Q: The target is prophage PssSM-02, from Pseudomonas.

Target sequence: MSAKPKASAYKQIADEAVFQLACGKEFASWMAALMTAIRDDHKHSDGRNSAGLAELGVYLADAHLADVERSVDDINGSLSSLGGAQ

Starting minibinder sequence: RSFRGALTLVVRIVKANPQLSRDFGVSQLRSMRRRKVRRLRRAGVDEAEVEAIDAELLELEEEAIAELDA

The two are predicted to dock like this:
Amino acid sequence: MSAKPKASAYKQIADEAVFQLACGKEFASWMAALMTAIRDDHKHSDGRNSAGLAELGVYLADAHLADVERSVDDINGSLSSLGGAQ
Amino acid sequence: RSFRGALTLVVRIVKANPQLSRDFGVSQLRSMRRRKVRRLRRAGVDEAEVEAIDAELLELEEEAIAELDA
Repeated sequence: MSAKPKASAYKQIADEAVFQLACGKEFASWMAALMTAIRDDHKHSDGRNSAGLAELGVYLADAHLADVERSVDDINGSLSSLGGAQ
Repeated sequence: RSFRGALTLVVRIVKANPQLSRDFGVSQLRSMRRRKVRRLRRAGVDEAEVEAIDAELLELEEEAIAELDA
């Protein structure tokens, strides 16, 4: 990648950030579905399924956090290579 | 956790929890493949190789969706 124009490289970084924001939108929708299911479980089923639903929520949140942390590190590294590491 | 193992875990959790819809499960499984393919492209993996890997991941996704429906 040593000869890539700077404007194209910044666009690639922005595209990755937009992709990660879209993943965050998906995650928020999944959390909304899970919280709704937990609320309805307590209302209609005495809460008997809430432990399983919360387990899924922990799995999804842990996976999403790992993705976000890695993406932030990758994007910051790419920005440093382009703009700050003379 | 391997990619196949992660798909299996999601399927097991969704099937064990009837309050979660099939569409919820399918969107999860598809997002896992899409995110893995995106990561390969960012790592600079050759596009022909990425496409071959994506075809394999799609087969695993289809298996997982079939397990949801079983």

A: All structures and binding outcomes here are computed predictions, not measurements.

Q: I'm deciding whether to order the L20M variant of this binder. Does it bind better or worse than the starting design?

A: Worse; predicted binding drops. The binder's L20 sits in a loop, against target L34 and L53. With the longer, more flexible methionine, the binder cannot be placed reliably, so there are no new contacts to interpret. The starting design stays as the parent, the best design so far, on which each edit is made.

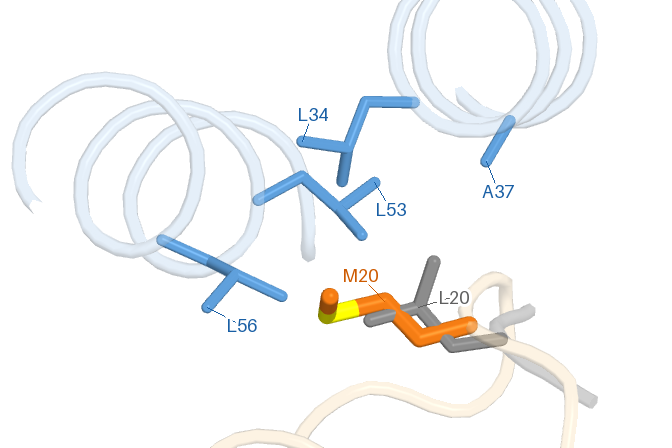
L20M laid onto the parent's pose, with the old side chain gray, the new one orange, and target L34, A37, L53 and L56 blue. These views use one predicted model apiece and draw its polar contacts as dashes; the discussion ignores those that don't recur across predictions.

Q: Does R38H show enhanced affinity over the parent?

A: Yes, predicted affinity is enhanced. In the binder's second helix, R38 forms a salt bridge with target E16 and rests against target F19. Histidine keeps both partners, now reaching E16 through a hydrogen bond. Its compact ring may suit the aromatic neighbour while still satisfying the acid. R38H is carried forward.

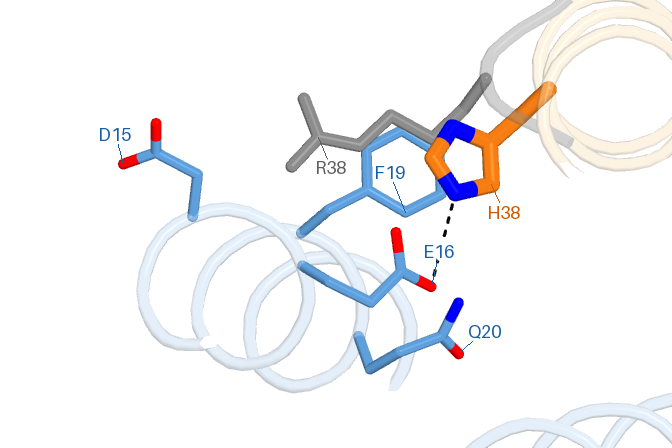
R38H with target D15, E16, F19 and Q20.

Q: After F24I, does the binder attach better than before?

A: No, it is predicted to attach less well. F24, in the second helix, spans target W30, A33, L34 and L56, whereas isoleucine reaches only W30. Binder L20 also loses target L34 and L53, and binder S27 loses its hydrogen bond to W30, although binder R42 gains packing against target D74. The broad ring probably fills this hydrophobic patch and steadies its neighbours.

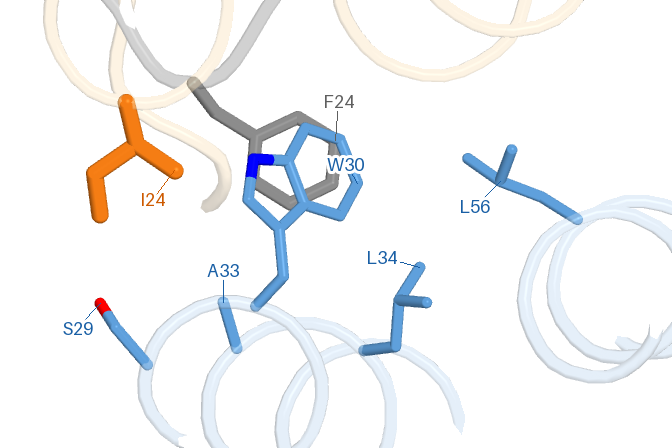
F24I with target S29, W30, A33, L34 and L56.

Q: Would H38L bind better or worse than the parent?

A: Worse; modelled binding drops. Leucine still lies against target F19 but cannot make histidine's hydrogen bond to target E16. Binder R35 gains a hydrogen bond to the backbone of target C23 and a salt bridge with target E26, apparently without making up the loss. This suggests that position 38 benefits from a polar group as well as packing.

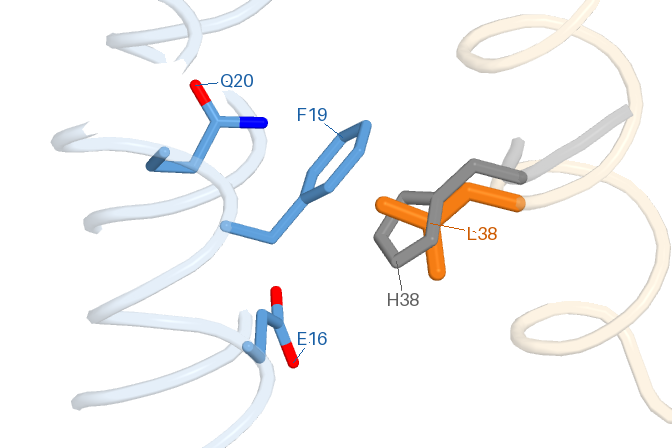
H38L with target E16, F19 and Q20.

Q: Does A6L enhance affinity?

A: No, computed affinity is diminished. In the parent, A6 on the first helix touches target Y59. Leucine touches the same tyrosine and finds no additional partner, while binder L20 loses target L34. The added hydrophobic bulk may shift how the binder sits.

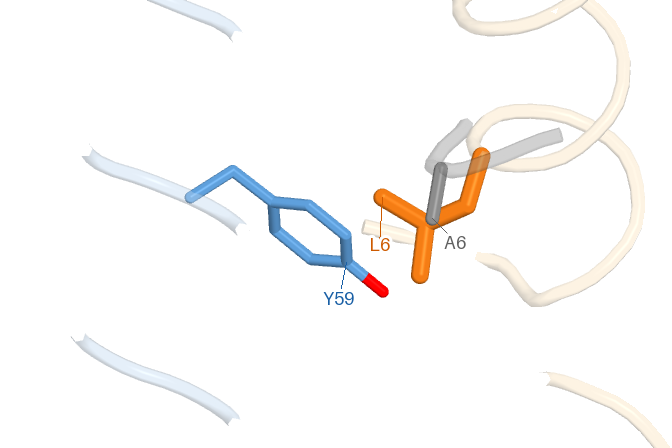
A6L with target Y59.

Q: Does the binder attach better after S31H?

A: No, it is expected to attach far less well. S31, in the second helix, hydrogen-bonds to target E26 and fits against target W30. The histidine variant has no dependable bound arrangement. Its ring may be too large for the space serine occupies, though that is an inference from the parent alone.

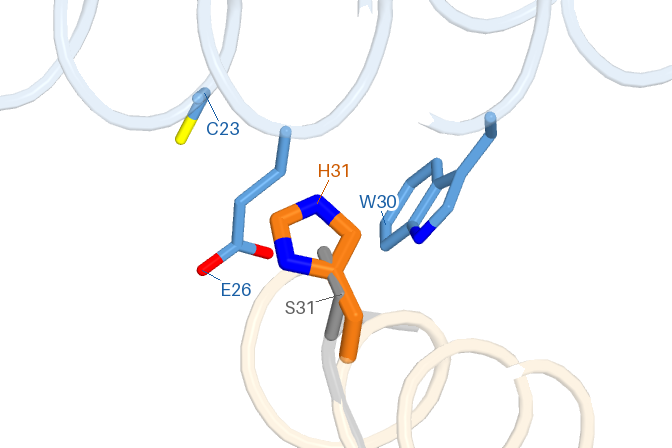
S31H with target C23, E26 and W30.

Q: If I order S31D, should I expect better or worse binding?

A: Far worse; predicted binding drops sharply. The complex is too uncertain to assign contacts. Aspartate is fairly small, but it would put a negative charge where the serine hydroxyl bonds to target E26, so repulsion is a plausible cause.

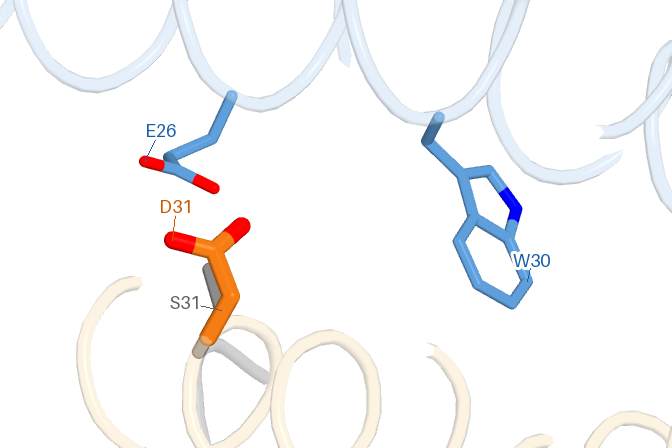
S31D with target E26 and W30.

Q: Does L20V show enhanced affinity over the parent?

A: No, predicted affinity is comparable. In this parent, loop residue L20 meets target A33, L34, A37 and L53, while the shorter valine only grazes L34, A37, L53 and L56. Binder N17 trades packing against L53 for a hydrogen bond to its backbone and contact with L56. Binder I13 gains target Y59, and binder Q19 loses A37. These shifts may roughly cancel, and the parent keeps leucine.

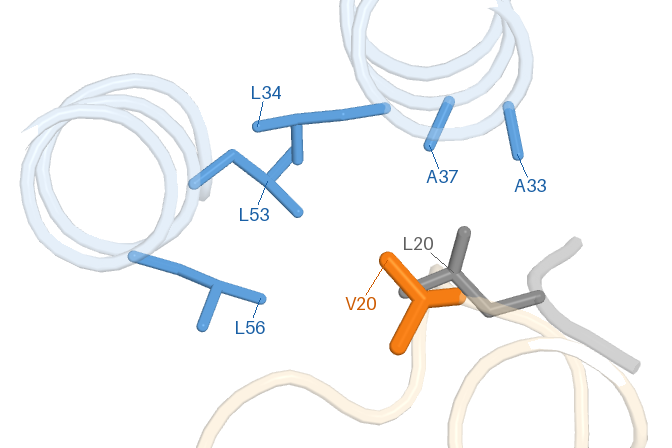
L20V with target A33, L34, A37, L53 and L56.

Q: With S31R, does the binder attach better?

A: No, modelled attachment is far weaker, and no trustworthy placement emerges. Arginine could in principle pair with target E26, so charge alone cannot explain this position. With histidine, aspartate and arginine all faring badly, the likelier requirement is a small side chain that fits beside target W30.

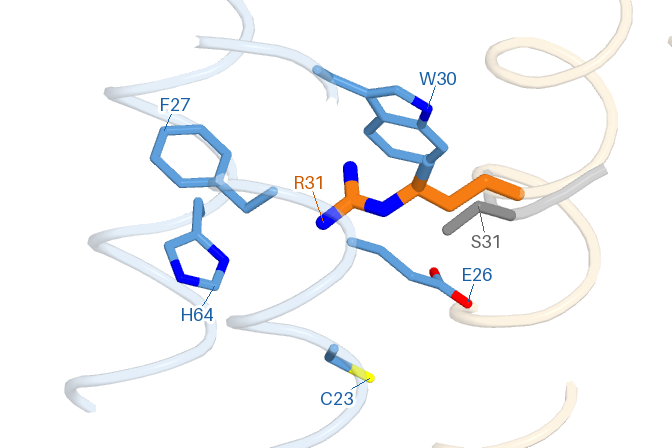
S31R with target C23, E26, F27, W30 and H64.

Q: Does A6R bind better or worse than the parent?

A: Neither; predicted binding is about the same. Alanine sits against target Y59, whereas arginine only brushes it. Size alone therefore does not explain the leucine result at this first-helix position. Perhaps arginine can turn toward solvent and stay out of the way. The parent keeps alanine.

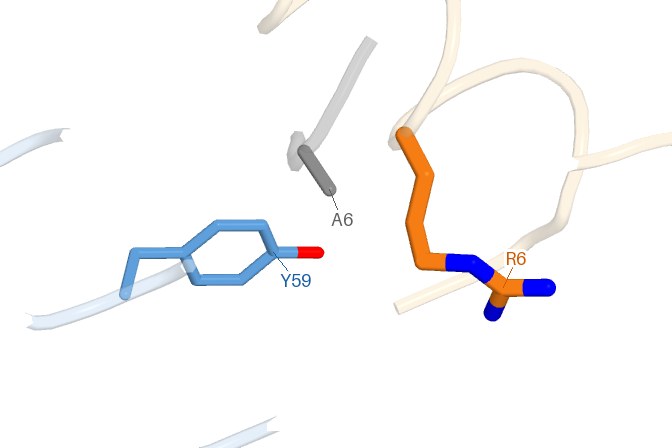
A6R with target Y59.

Q: Is affinity enhanced by S27L?

A: No, it is predicted to be diminished. S27, on the second helix, hydrogen-bonds to target W30. Leucine has no hydroxyl and makes only glancing contact with that ring. Binder R35 also switches its salt bridge from target D67 to target E26. Leucine seems to give up a polar contact for little packing in return.

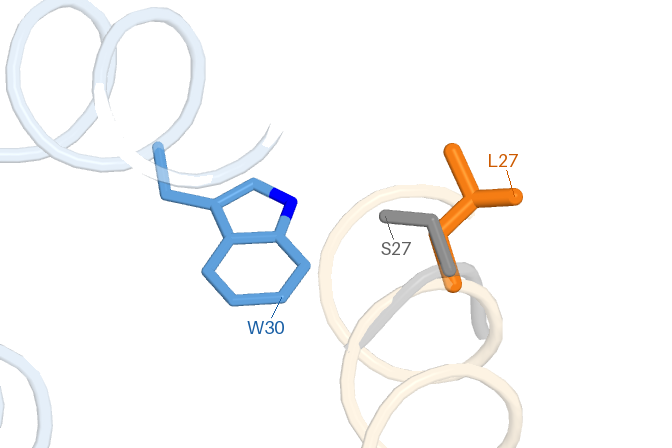
S27L with target W30.

Q: After T8E, does the binder attach better than before?

A: Yes, it is predicted to attach far better. Neither threonine nor glutamate at this first-helix position makes lasting contact with the target, so the contacts do not explain the gain. Glutamate generally favors helices more than threonine does, and might pair with binder R12 a turn away, but that is conjecture. T8E joins R38H in the parent.

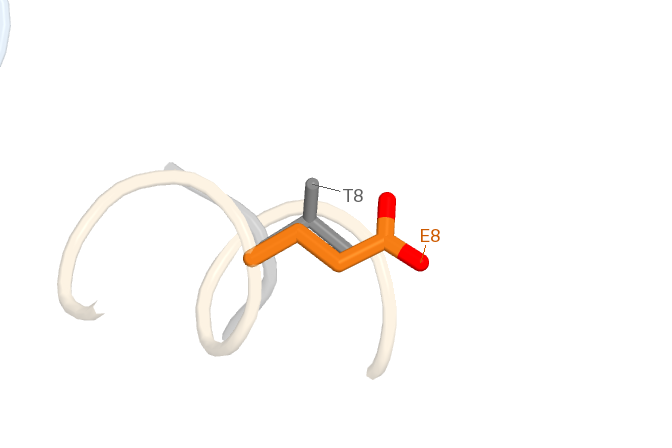
T8E, with no target residue near enough to draw.

Q: On this parent, is A6M better or worse for binding?

A: Far worse; computed binding falls steeply. Methionine keeps alanine's contact with target Y59, but other packing disappears: binder R1 against Y59, binder L9 against target L56, and binder I13 against target L53. As with leucine, a larger hydrophobic side chain that stays on the tyrosine may displace other parts of the binder.

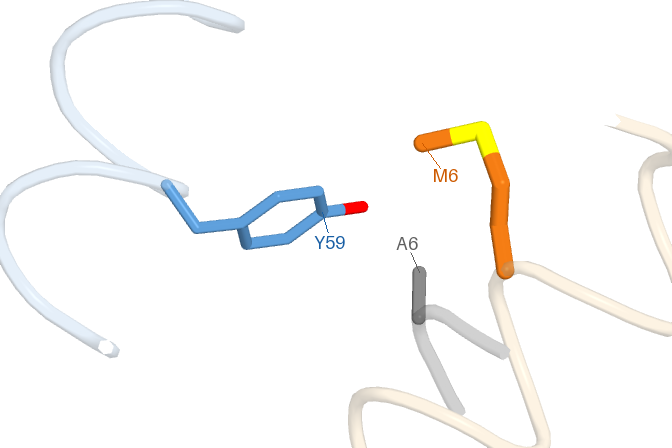
A6M with target Y59.

Q: Does S27M show enhanced affinity?

A: No, predicted affinity is greatly diminished. Methionine gives up serine's hydrogen bond to target W30 and scarcely reaches the ring. Binder F24 loses target L56, and binder R35 loses its salt bridge with target D67. Both rounds at position 27 suggest that a larger, greasy side chain unsettles the second helix's fit.

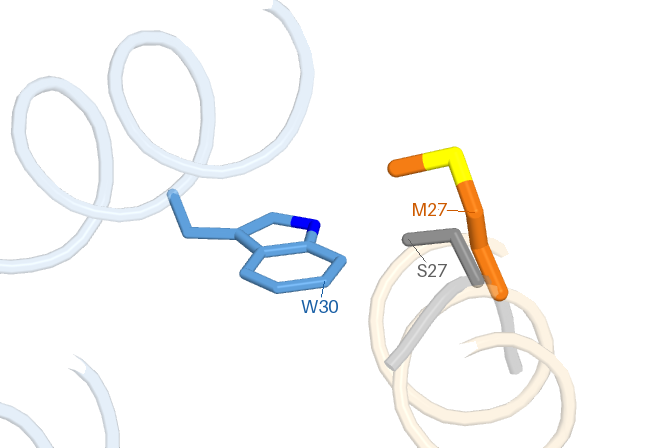
S27M with target W30.

Q: Does R1Q make the binder attach better?

A: No, it is expected to attach far less well. R1, in the loop at the binder's amino terminus, forms a salt bridge with target E55 and lies along target Y59. Neutral glutamine holds neither. Binder L9 also loses target E55 and L56, and binder I13 loses target L53. The long, charged arginine probably anchors this end of the first helix.

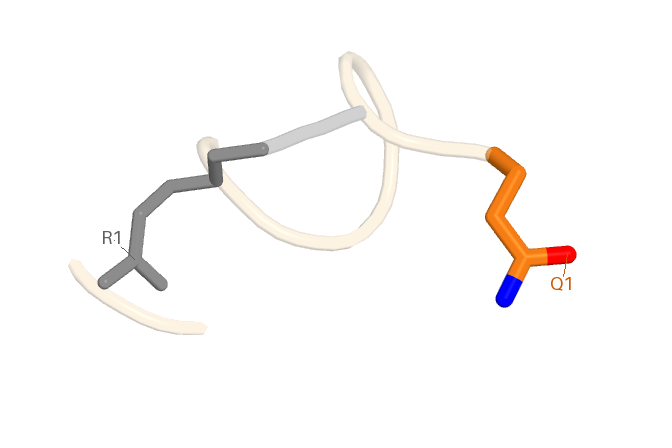
R1Q, with the old binder laid onto the new pose and no target residue near enough to draw.

Q: I'm considering Q28L. Does it bind better or worse than the parent?

A: Better; predicted binding improves. Glutamine and leucine at this second-helix position both contact target W30 and L60, and a nonpolar side chain plausibly suits those partners better than an amide. Binder R35 gains a hydrogen bond to the backbone of target C23, a salt bridge with target E26 and packing against W30, while leaving target F19. Binder F24 loses target L56, and binder S27 loses its hydrogen bond to W30, so that bond appears dispensable. Q28L is carried forward.

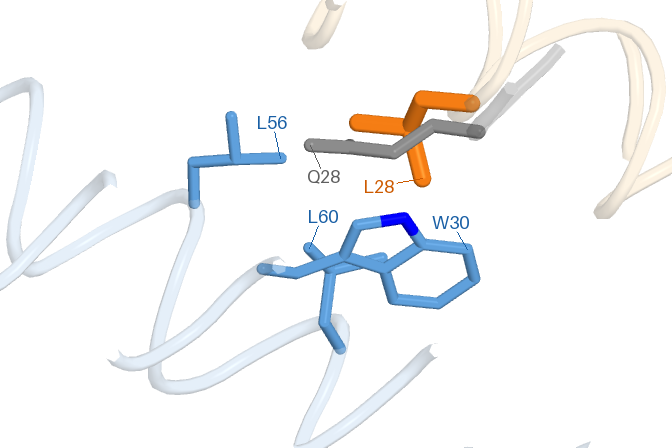
Q28L with target W30, L56 and L60.

Q: Which design is best overall?

A: T8E+Q28L+H38 sums up its changed positions, or T8E+Q28L+R38H as edits to the start. It is predicted to bind far better than the starting design, and its interface is modelled with confidence.

Final sequence: RSFRGALELVVRIVKANPQLSRDFGVSLLRSMRRRKVHRLRRAGVDEAEVEAIDAELLELEEEAIAELDA

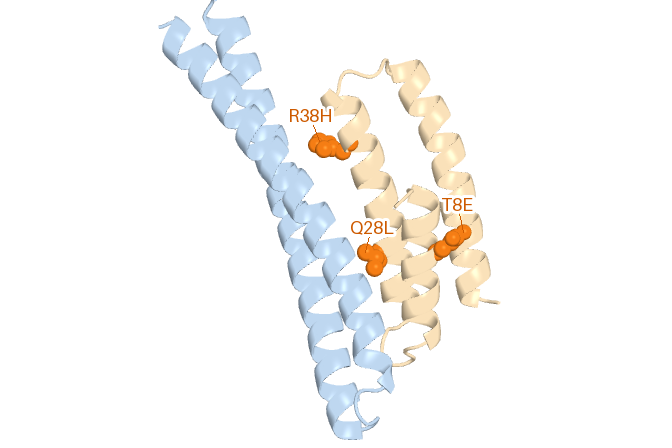
The final complex, with the target pale blue, the binder pale orange, and the T8E, Q28L and R38H side chains as orange spheres.

Q: What does this target want from a binder?

A: The predictions favor a hydrophobic core flanked by polar contacts. Binder L9, I13, L20, F24 and L28 cover the target surface around W30, A33, L34, L53, L56, Y59 and L60. Position 24 prefers phenylalanine to isoleucine, 28 prefers leucine to glutamine, and 20 tolerates valine but fares worse with methionine.

The target's acids are met by basic or hydrogen-bonding partners: binder R1 and R12 at E55, R34 and R35 at E26, R39 at D67, H38 at E16, and R42 at E16 and D74. Among these, the rounds support arginine at 1 and histidine at 38. Glutamate is strongly favored at binder position 8, despite lying outside the interface.

The predictions also favor keeping the binder's serines at 27 and 31, near target W30, and alanine at 6, where arginine is tolerated too. They argue against larger hydrophobic side chains at 6 and 27, bulk or charge at 31, and giving up the polar contacts at 1 and 38.